# A minibinder against a Mailhella response regulator

A methionine in a surface loop was the landmark of this site on a response regulator from Mailhella. The end of a helix lay just before it, and a second loop offered a glutamate, a leucine and two glycines. All complexes described here were computer models, and the binding outcomes were predicted from them rather than measured.

Target sequence: MEALVITPRPDFWDALRPAFAAHEASLRCVPTLEEGYALLRTSRFDLALLDLDVDTDALRKAAIGVLSINAMVNMASVCGMGEEKFHSAMEGLGLIMDLPRTPDEADIGRLLEALRVIMG

Starting binder: FPNVAALGVDVKKFEEFIRIVNELLSKSDDEKMIKRVRKNLEEAIVESDKTDFLGLIGQIYQSLKPVLKNREPKVFRKLEKAVKEIIELVNS

Here is the predicted structure of the unmutated complex.
């Protein structure tokens, strides 16, 4: 299992690599949407993590941009927007979950378990 | 479908995609999802930009998946095939 992480804070995600590895997953970080889109065109990922410091409209546009390259990729956001707001704002885009702004190992485990259920 | 044809998509393949989407919608009572899919489809029919068109196709697929993939697996598999074909035609 491999995740693409689009993030301005790669050191934060590097520290979470053991949590991903504990669930037999790896990650590749890129700093911008455009670099993420380029990788999505040339490599296969089971998950695209959108760790973007943007408002909900910009996040929707980013997710639609991912779908325009690969309609079938699973996604998650890292905004901490809460379940009700996440459901109402991001429905229909293939985002399986929204993580807290500073996710921990348990959050990563919950995400990857949910992804395996969706894939399985 | 002049905009769809201009993007390189075979009109008959797009008509088949529409038939599959409508079949899946007829098997659901999720009114919010149905309205969203219909709106995305109406927008896709008149969309002239390749990237925006593919994004609309993706949103239709992703809106139907959580509700209908497991409930109607045979019809949903037809949708997956139709979506893959449209993506290939647009990108060819």
């Amino acid at each position: 299992m491999e995740a693409l992480v689009i993030t301005p804070r790669p050191d934060f995600w590097d520290a979470l690599r053991p949590a991903f590895a504990a669930h037999e997953a790896s990650l590749r970080c890129v700093p911008t949407l455009e670099e993420g889109y380029a990788l999505l065109r040339t490599s296969r990922f089971d998950l695209a993590l959108l760790d973007l410091d943007v408002d909900t409209d910009a996040l929707r546009k980013a997710a639609i941009g991912v779908l325009s390259i690969n309609a079938m990729v699973n996604m998650a956001s890292v905004c901490g927007m809460g379940e009700e707001k996440f459901h109402s704002a991001m429905e229909g885009l293939g985002l399986i979950m929204d993580l807290p702004r500073t996710p921990d190992e348990a959050d990563i485990g919950r995400l990857l378990e949910a992804l395996r259920v969706i894939m399985g | 479908f002049p905009n769809v044809a201009a993007l390189g998509v075979d009109v008959k393949k797009f008509e088949e995609f529409i038939r599959i989407v409508n079949e899946l919608l007829s098997k659901s009572d999720d009114e919010k999802m149905i309205k969203r899919v219909r709106k995305n489809l109406e927008e896709a029919i008149v969309e002239s930009d390749k990237t925006d068109f593919l994004g609309l196709i993706g949103q239709i697929y992703q809106s139907l998946k959580p509700v209908l993939k497991n409930r109607e697996p045979k019809v949903f598999r037809k949708l997956e095939k139709a979506v893959k074909e449209i993506i290939e035609l647009v990108n060819s």

In the starting model, the binder's Tyr61, Val83 and Lys84 gathered around that methionine, Met72. Binder helix 4 spanned the target's helix and both loops, while Lys32 and Arg36 of helix 3 paired with the target's Glu91. Each mutant was built on the best design so far, and every mutation was in the binder.

## The glycine loop and the neighboring helix

In p.Gln62Ile, a branched hydrocarbon replaced a helix 4 glutamine that lay against target Leu67, Leu93 and Gly94 and hydrogen-bonded to the backbone of Ala71. The mutant was expected to be a far weaker binder than the starting design and was dropped. Isoleucine still touched Leu93 and Gly94 but lost Leu67 and the hydrogen bond, and the binder's contacts with target Ile64 and Asn74 also disappeared. Glutamine's reach and amide tip probably helped seat the whole helix.

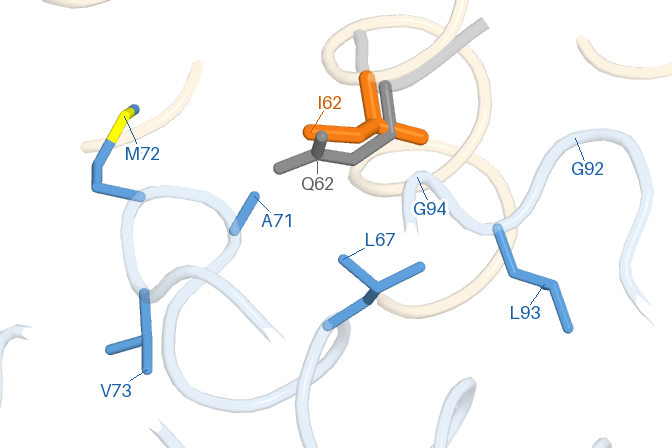
Binder mutation p.Gln62Ile near target Leu67, Ala71, Leu93 and Gly94, with the old side chain gray, the new one orange and target residues blue. These views use one predicted model apiece and draw its polar contacts as dashes; a bond that most other predictions lack is treated as absent in the text.

On binder helix 3, p.Arg36Lys exchanged an arginine that rested on target Glu91 and formed a salt bridge with it. A weaker binder was expected, so arginine stayed. Lysine lost both interactions and sat near the target's Arg60, another positive charge. Charge alone was apparently insufficient, perhaps because arginine's longer, broader head reached the glutamate more easily.

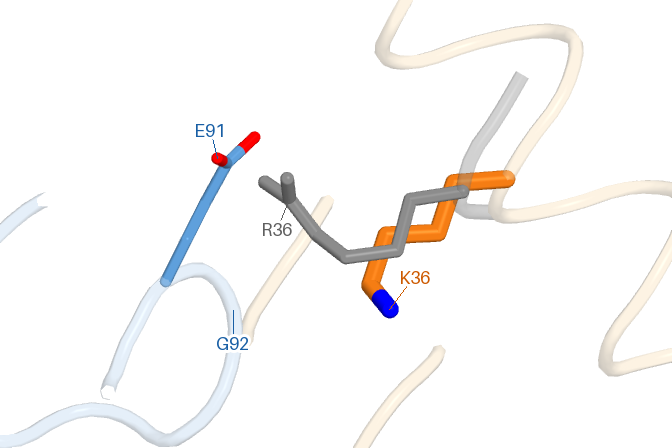
Binder mutation p.Arg36Lys beside target Glu91 and Gly92.

The pair p.Leu54Phe and p.Lys84Ile changed a helix 4 leucine touching target Ser68 and a helix 5 lysine touching target Met72. This mutant was expected to bind more weakly and was set aside. Both new side chains kept those partners, and the binder even added contacts with target Gly92, Ala71 and Met72. The contacts did not explain the decline, and neither mutation could be singled out.

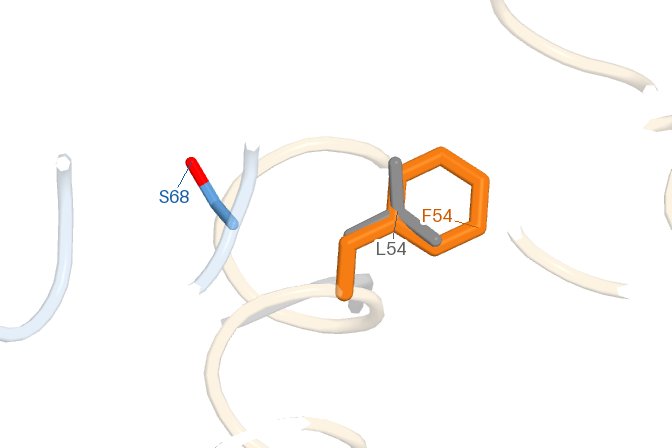
Binder mutation p.Leu54Phe next to target Ser68.

With p.Gln62Asp, a short acid replaced the glutamine that bridged target Leu67, Leu93, Gly94 and the Ala71 backbone. The prediction was for a much weaker binder, and Gln62 was retained. The complex could not be modeled reliably. Plausibly, aspartate was too short to make the same bond and put a charge against nonpolar leucines.

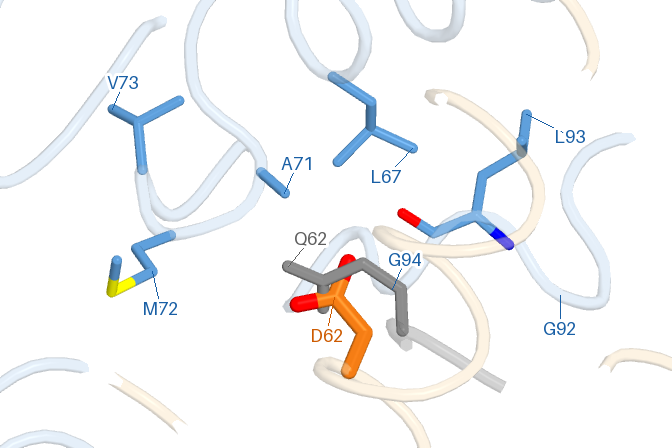
Binder mutation p.Gln62Asp with target Leu67, Ala71, Leu93 and Gly94.

## Around the target's Met72

One mutant combined p.Gln59Trp with p.Glu80Lys. The binder's Gln59, in helix 4, had lain against target Ile64 and Leu93, while Glu80, in helix 5, only grazed Met72. It was expected to be a far weaker binder and was discarded. Tryptophan kept the old partners and added target Gly92, whose backbone also bonded to that of binder Ser63, and Lys80 settled on Met72. The bulky ring may have strained the fit, but the contacts showed no clear fault.

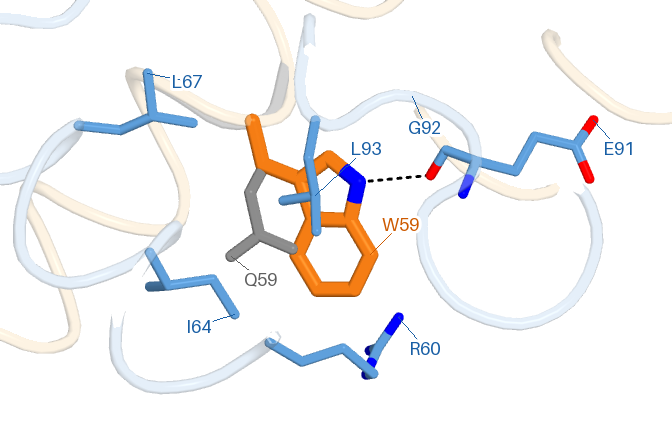
Binder mutation p.Gln59Trp among target Ile64, Gly92 and Leu93.

The mutations p.Ser63Ala and p.Glu80Arg altered binder residues at the fringe of the interface, Ser63 brushing target Gly92 and Glu80 brushing Met72. Predicted binding fell sharply, leaving the starting design in place. Alanine remained marginal, whereas arginine made fuller contact with Met72, and binder Arg36 reached Gly92. None of this accounted for the drop or showed which mutation caused it.

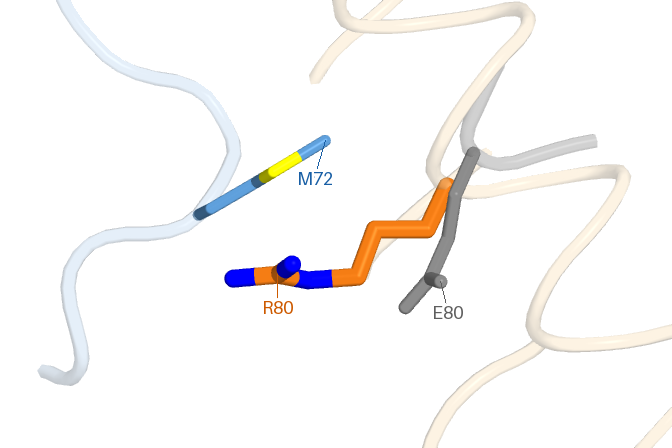
Binder mutation p.Glu80Arg beside target Met72.

In helix 4, p.Lys65Phe replaced a lysine that hydrogen-bonded to target Asn74. The result was expected to be a weaker binder and was not kept. Phenylalanine lay against target Ile118 instead, and binder Glu80 drew closer to Met72. The new nonpolar contact seemingly failed to repay the loss of the polar one.

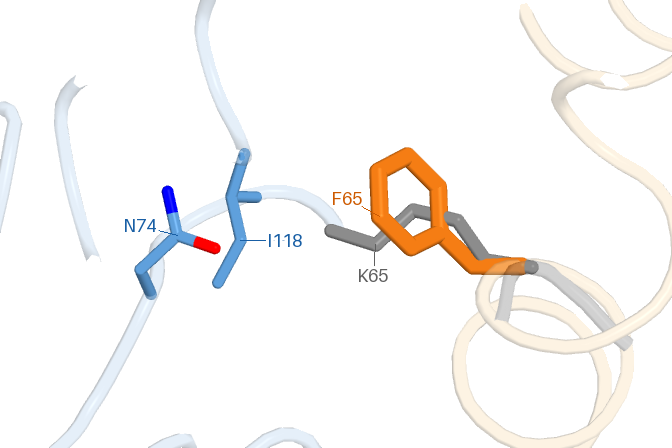
Binder mutation p.Lys65Phe with target Asn74 and Ile118.

On its own, p.Glu80Val removed the acid that skimmed target Met72. Expected binding was essentially unchanged, and the starting design remained the best so far. Valine did make proper contact with the methionine, which suggested that covering more of Met72 from this position was worth little in itself.

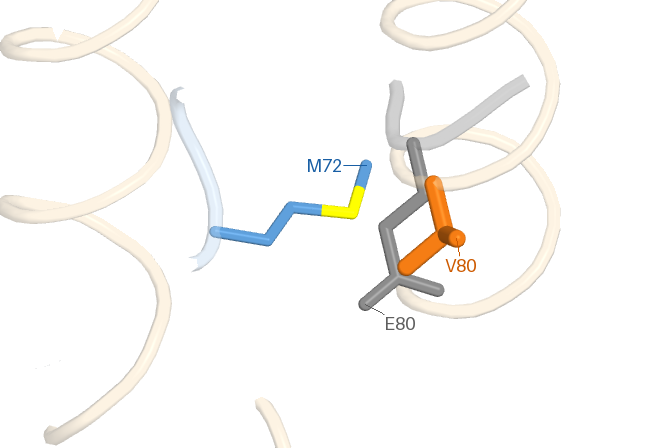
Binder mutation p.Glu80Val next to target Met72.

Next, p.Leu68Phe was paired with p.Glu80Lys. The binder's Leu68, in helix 4, had no lasting contact with the target, and Glu80 had only its glancing one with Met72. This mutant was expected to be a stronger binder and became the best design so far. Lys80 rested on Met72, while Phe68 still had no steady target partner. The ring might have improved the binder's internal packing, and lysine's hydrocarbon stem could have suited methionine. Neither was isolated, however, and the same lysine had accompanied a large predicted loss alongside Trp59.

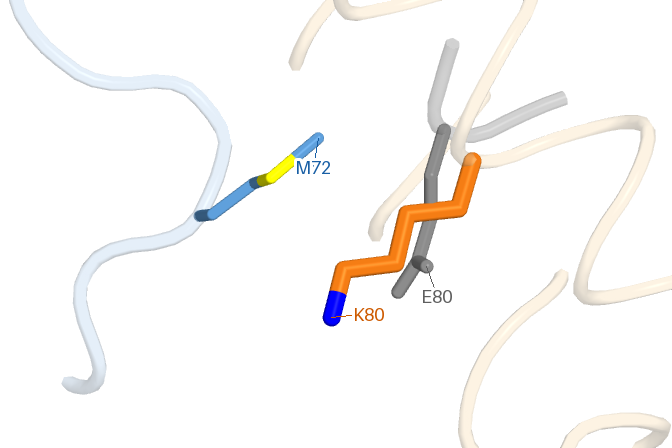
Binder mutation p.Glu80Lys alongside target Met72.

## The target's Leu67 to Ala71 stretch and its surroundings

With Phe68 and Lys80 carried forward, p.Pro2Ser and p.Ile87Asn were introduced together. Binder Pro2, in helix 1, made no consistent target contact, and Ile87, in helix 5, just reached target Ala71. A stronger binder was expected, and both mutations were adopted. Asn87 hydrogen-bonded to target Asn70 and the Ala71 backbone, while Ser2 found no stable partner. Binder Thr51 also engaged target Ser68 and binder Leu54 reached Ile69, although binder Lys69 lost a bond to the Ile118 backbone. An amide matching the loop's polar groups was a plausible explanation, but a contribution from Ser2 could not be excluded.

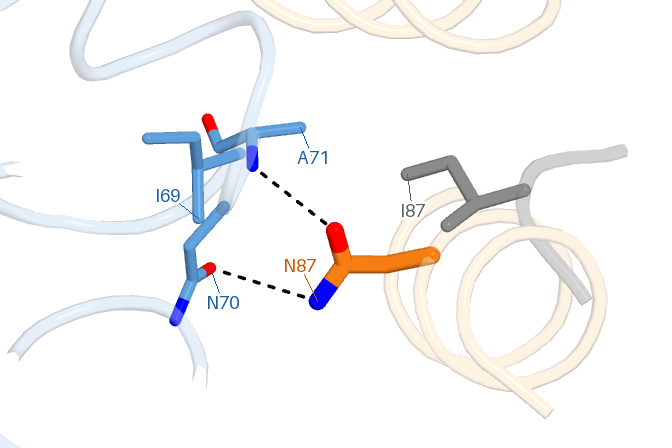
Binder mutation p.Ile87Asn facing target Ile69, Asn70 and Ala71.

The combination of p.Arg36Lys and p.Leu54Glu changed the arginine paired with target Glu91 and the leucine that now covered target Ser68, Ile69 and Ala71. It was expected to be a far weaker binder than the best design so far and was rejected. No dependable binding arrangement emerged. Lys36 had already been unfavorable alone, and a carboxylate in leucine's place probably added the cost of stripping water from a charge.

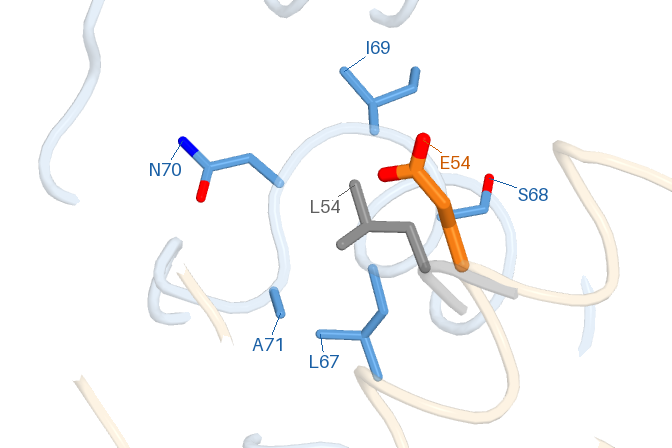
Binder mutation p.Leu54Glu with target Ser68, Ile69 and Ala71.

Two helix 4 glutamines were exchanged in p.Gln59Ala and p.Gln62Tyr. The first had touched target Ile64 and Leu93, and the second Leu67, Leu93, Gly94 and the Ala71 backbone. Much weaker binding was predicted, so both glutamines stayed. The binder's placement was too uncertain for contacts to be read. Alanine may have left a gap while tyrosine crowded its site, though their effects could not be separated.

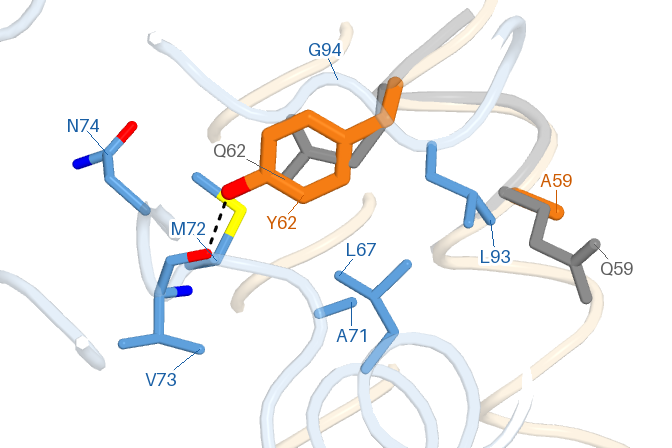
Binder mutations p.Gln62Tyr and p.Gln59Ala with target Leu67, Ala71, Leu93 and Gly94.

Another mutant carried p.Leu54Val and p.Asn87Trp, replacing the leucine on target Ser68, Ile69 and Ala71 and the asparagine bonded to Asn70 and Ala71. Expected to be a much weaker binder, it was not carried forward. Valine reached only Ser68, and tryptophan lay on Ile69 without asparagine's hydrogen bonds. Binder Thr51 and Asn91 also lost contacts along this stretch, although binder Lys69 regained its bond to Ile118. A looser hold on the stretch was the likely cause, with either mutation possibly responsible.

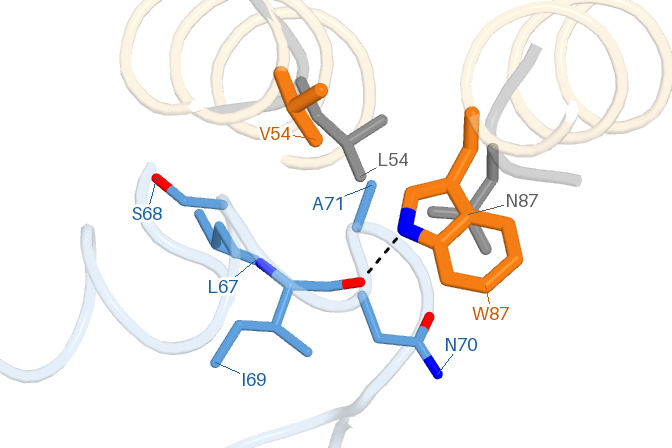
Binder mutations p.Leu54Val and p.Asn87Trp along target Leu67 to Ala71.

Tested alone, p.Leu54Phe put an aromatic ring where leucine had met target Ser68, Ile69 and Ala71. The expectation was a far weaker binder, and leucine was kept. Phenylalanine touched only Ser68, and binder Thr51 lost both its packing and its backbone hydrogen bond there. Gains elsewhere, including a salt bridge from binder Lys32 to target Glu91, did not compensate. Shape seemed to matter beyond hydrophobicity, since the flat ring followed this surface less well than branched leucine.

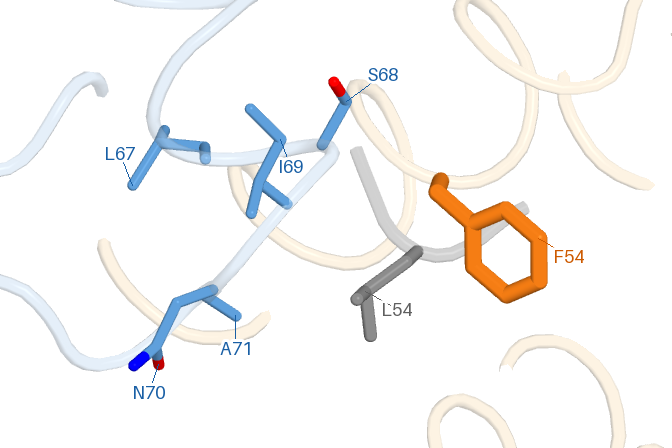
Binder mutation p.Leu54Phe against target Ser68, Ile69 and Ala71.

In helix 4, p.Thr51Glu and p.Ser63Asn replaced a threonine that touched target Ser68 and bonded to it through its own backbone, and a serine that hardly reached target Gly92. The mutant was expected to be a weaker binder and was dropped. Glu51 kept the backbone bond and formed a salt bridge with target Arg41, while Asn63 met Gly92 and bonded to its backbone. However, the threonine's packing was gone, and binder Gln62 slipped off Gly94. The new polar links may have been worth less than the fit they disturbed.

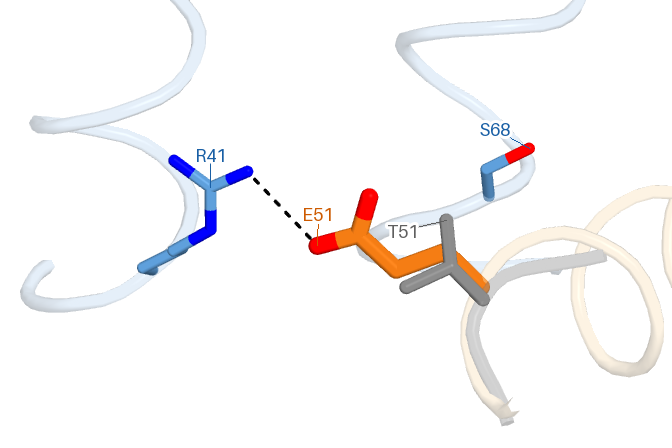
Binder mutation p.Thr51Glu with target Arg41 and Ser68.

The mutation p.Asn87Tyr exchanged the helix 5 asparagine that bonded to target Asn70 and the Ala71 backbone. This mutant was expected to be a stronger binder and was kept. Tyrosine lay across target Ile69, Asn70 and Ala71 and hydrogen-bonded to the Leu67 backbone. Binder Lys32, Tyr61 and Lys69 gained contacts with target Glu91, Ala71 and Ile118, respectively, while binder Thr51 left Ser68 and Leu54 left Ile69. Tyrosine probably suited the spot by combining a broad ring with a hydroxyl able to reach the backbone.

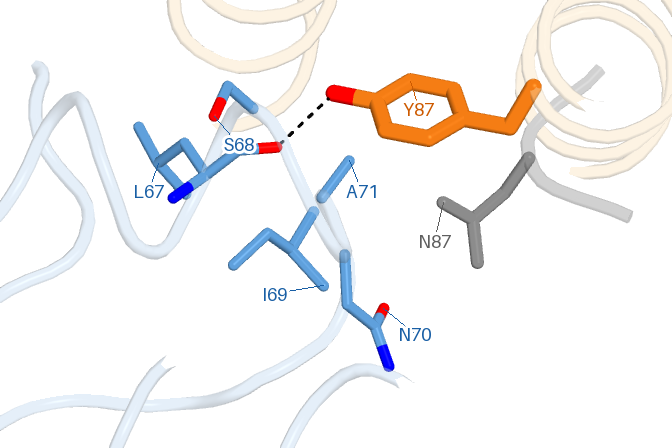
Binder mutation p.Asn87Tyr with target Leu67, Ile69, Asn70 and Ala71.

## The interface as a whole

The best design overall carried p.Pro2Ser, p.Leu68Phe, p.Glu80Lys and p.Ile87Tyr, the last reached by way of asparagine. It was expected to be a far stronger binder than the starting design, and its interface was modeled with confidence.

Final binder: FSNVAALGVDVKKFEEFIRIVNELLSKSDDEKMIKRVRKNLEEAIVESDKTDFLGLIGQIYQSLKPVFKNREPKVFRKLKKAVKEIYELVNS

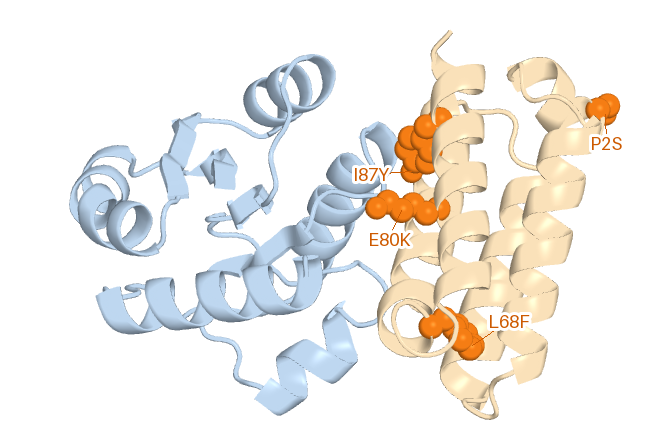
The whole final complex, with the target pale blue, the binder pale orange and side chains that differ from the start as orange spheres.

The predictions favored binder side chains that both lay closely against the target and hydrogen-bonded to its backbone, above all glutamine at 62 and tyrosine at 87. They also favored leucine at 54 against target Ser68, arginine at 36 for Glu91, and lysine at 65 for Asn74. Binder Gln59 covered target Ile64 and Leu93, though it was never varied alone. Binder Tyr61, Lys80, Val83 and Lys84 supplied nonpolar surface around Met72, where extra contact was not sufficient for a predicted gain.

The changes to avoid, by these predictions, were isoleucine or aspartate at 62, phenylalanine at 54 or 65, and lysine at 36. Paired mutations that replaced Leu54, Gln59 or Ser63 also fared poorly. Added bulk and added contacts often came with weaker predicted binding, and the models tended to reward a matching shape with a well-placed polar group.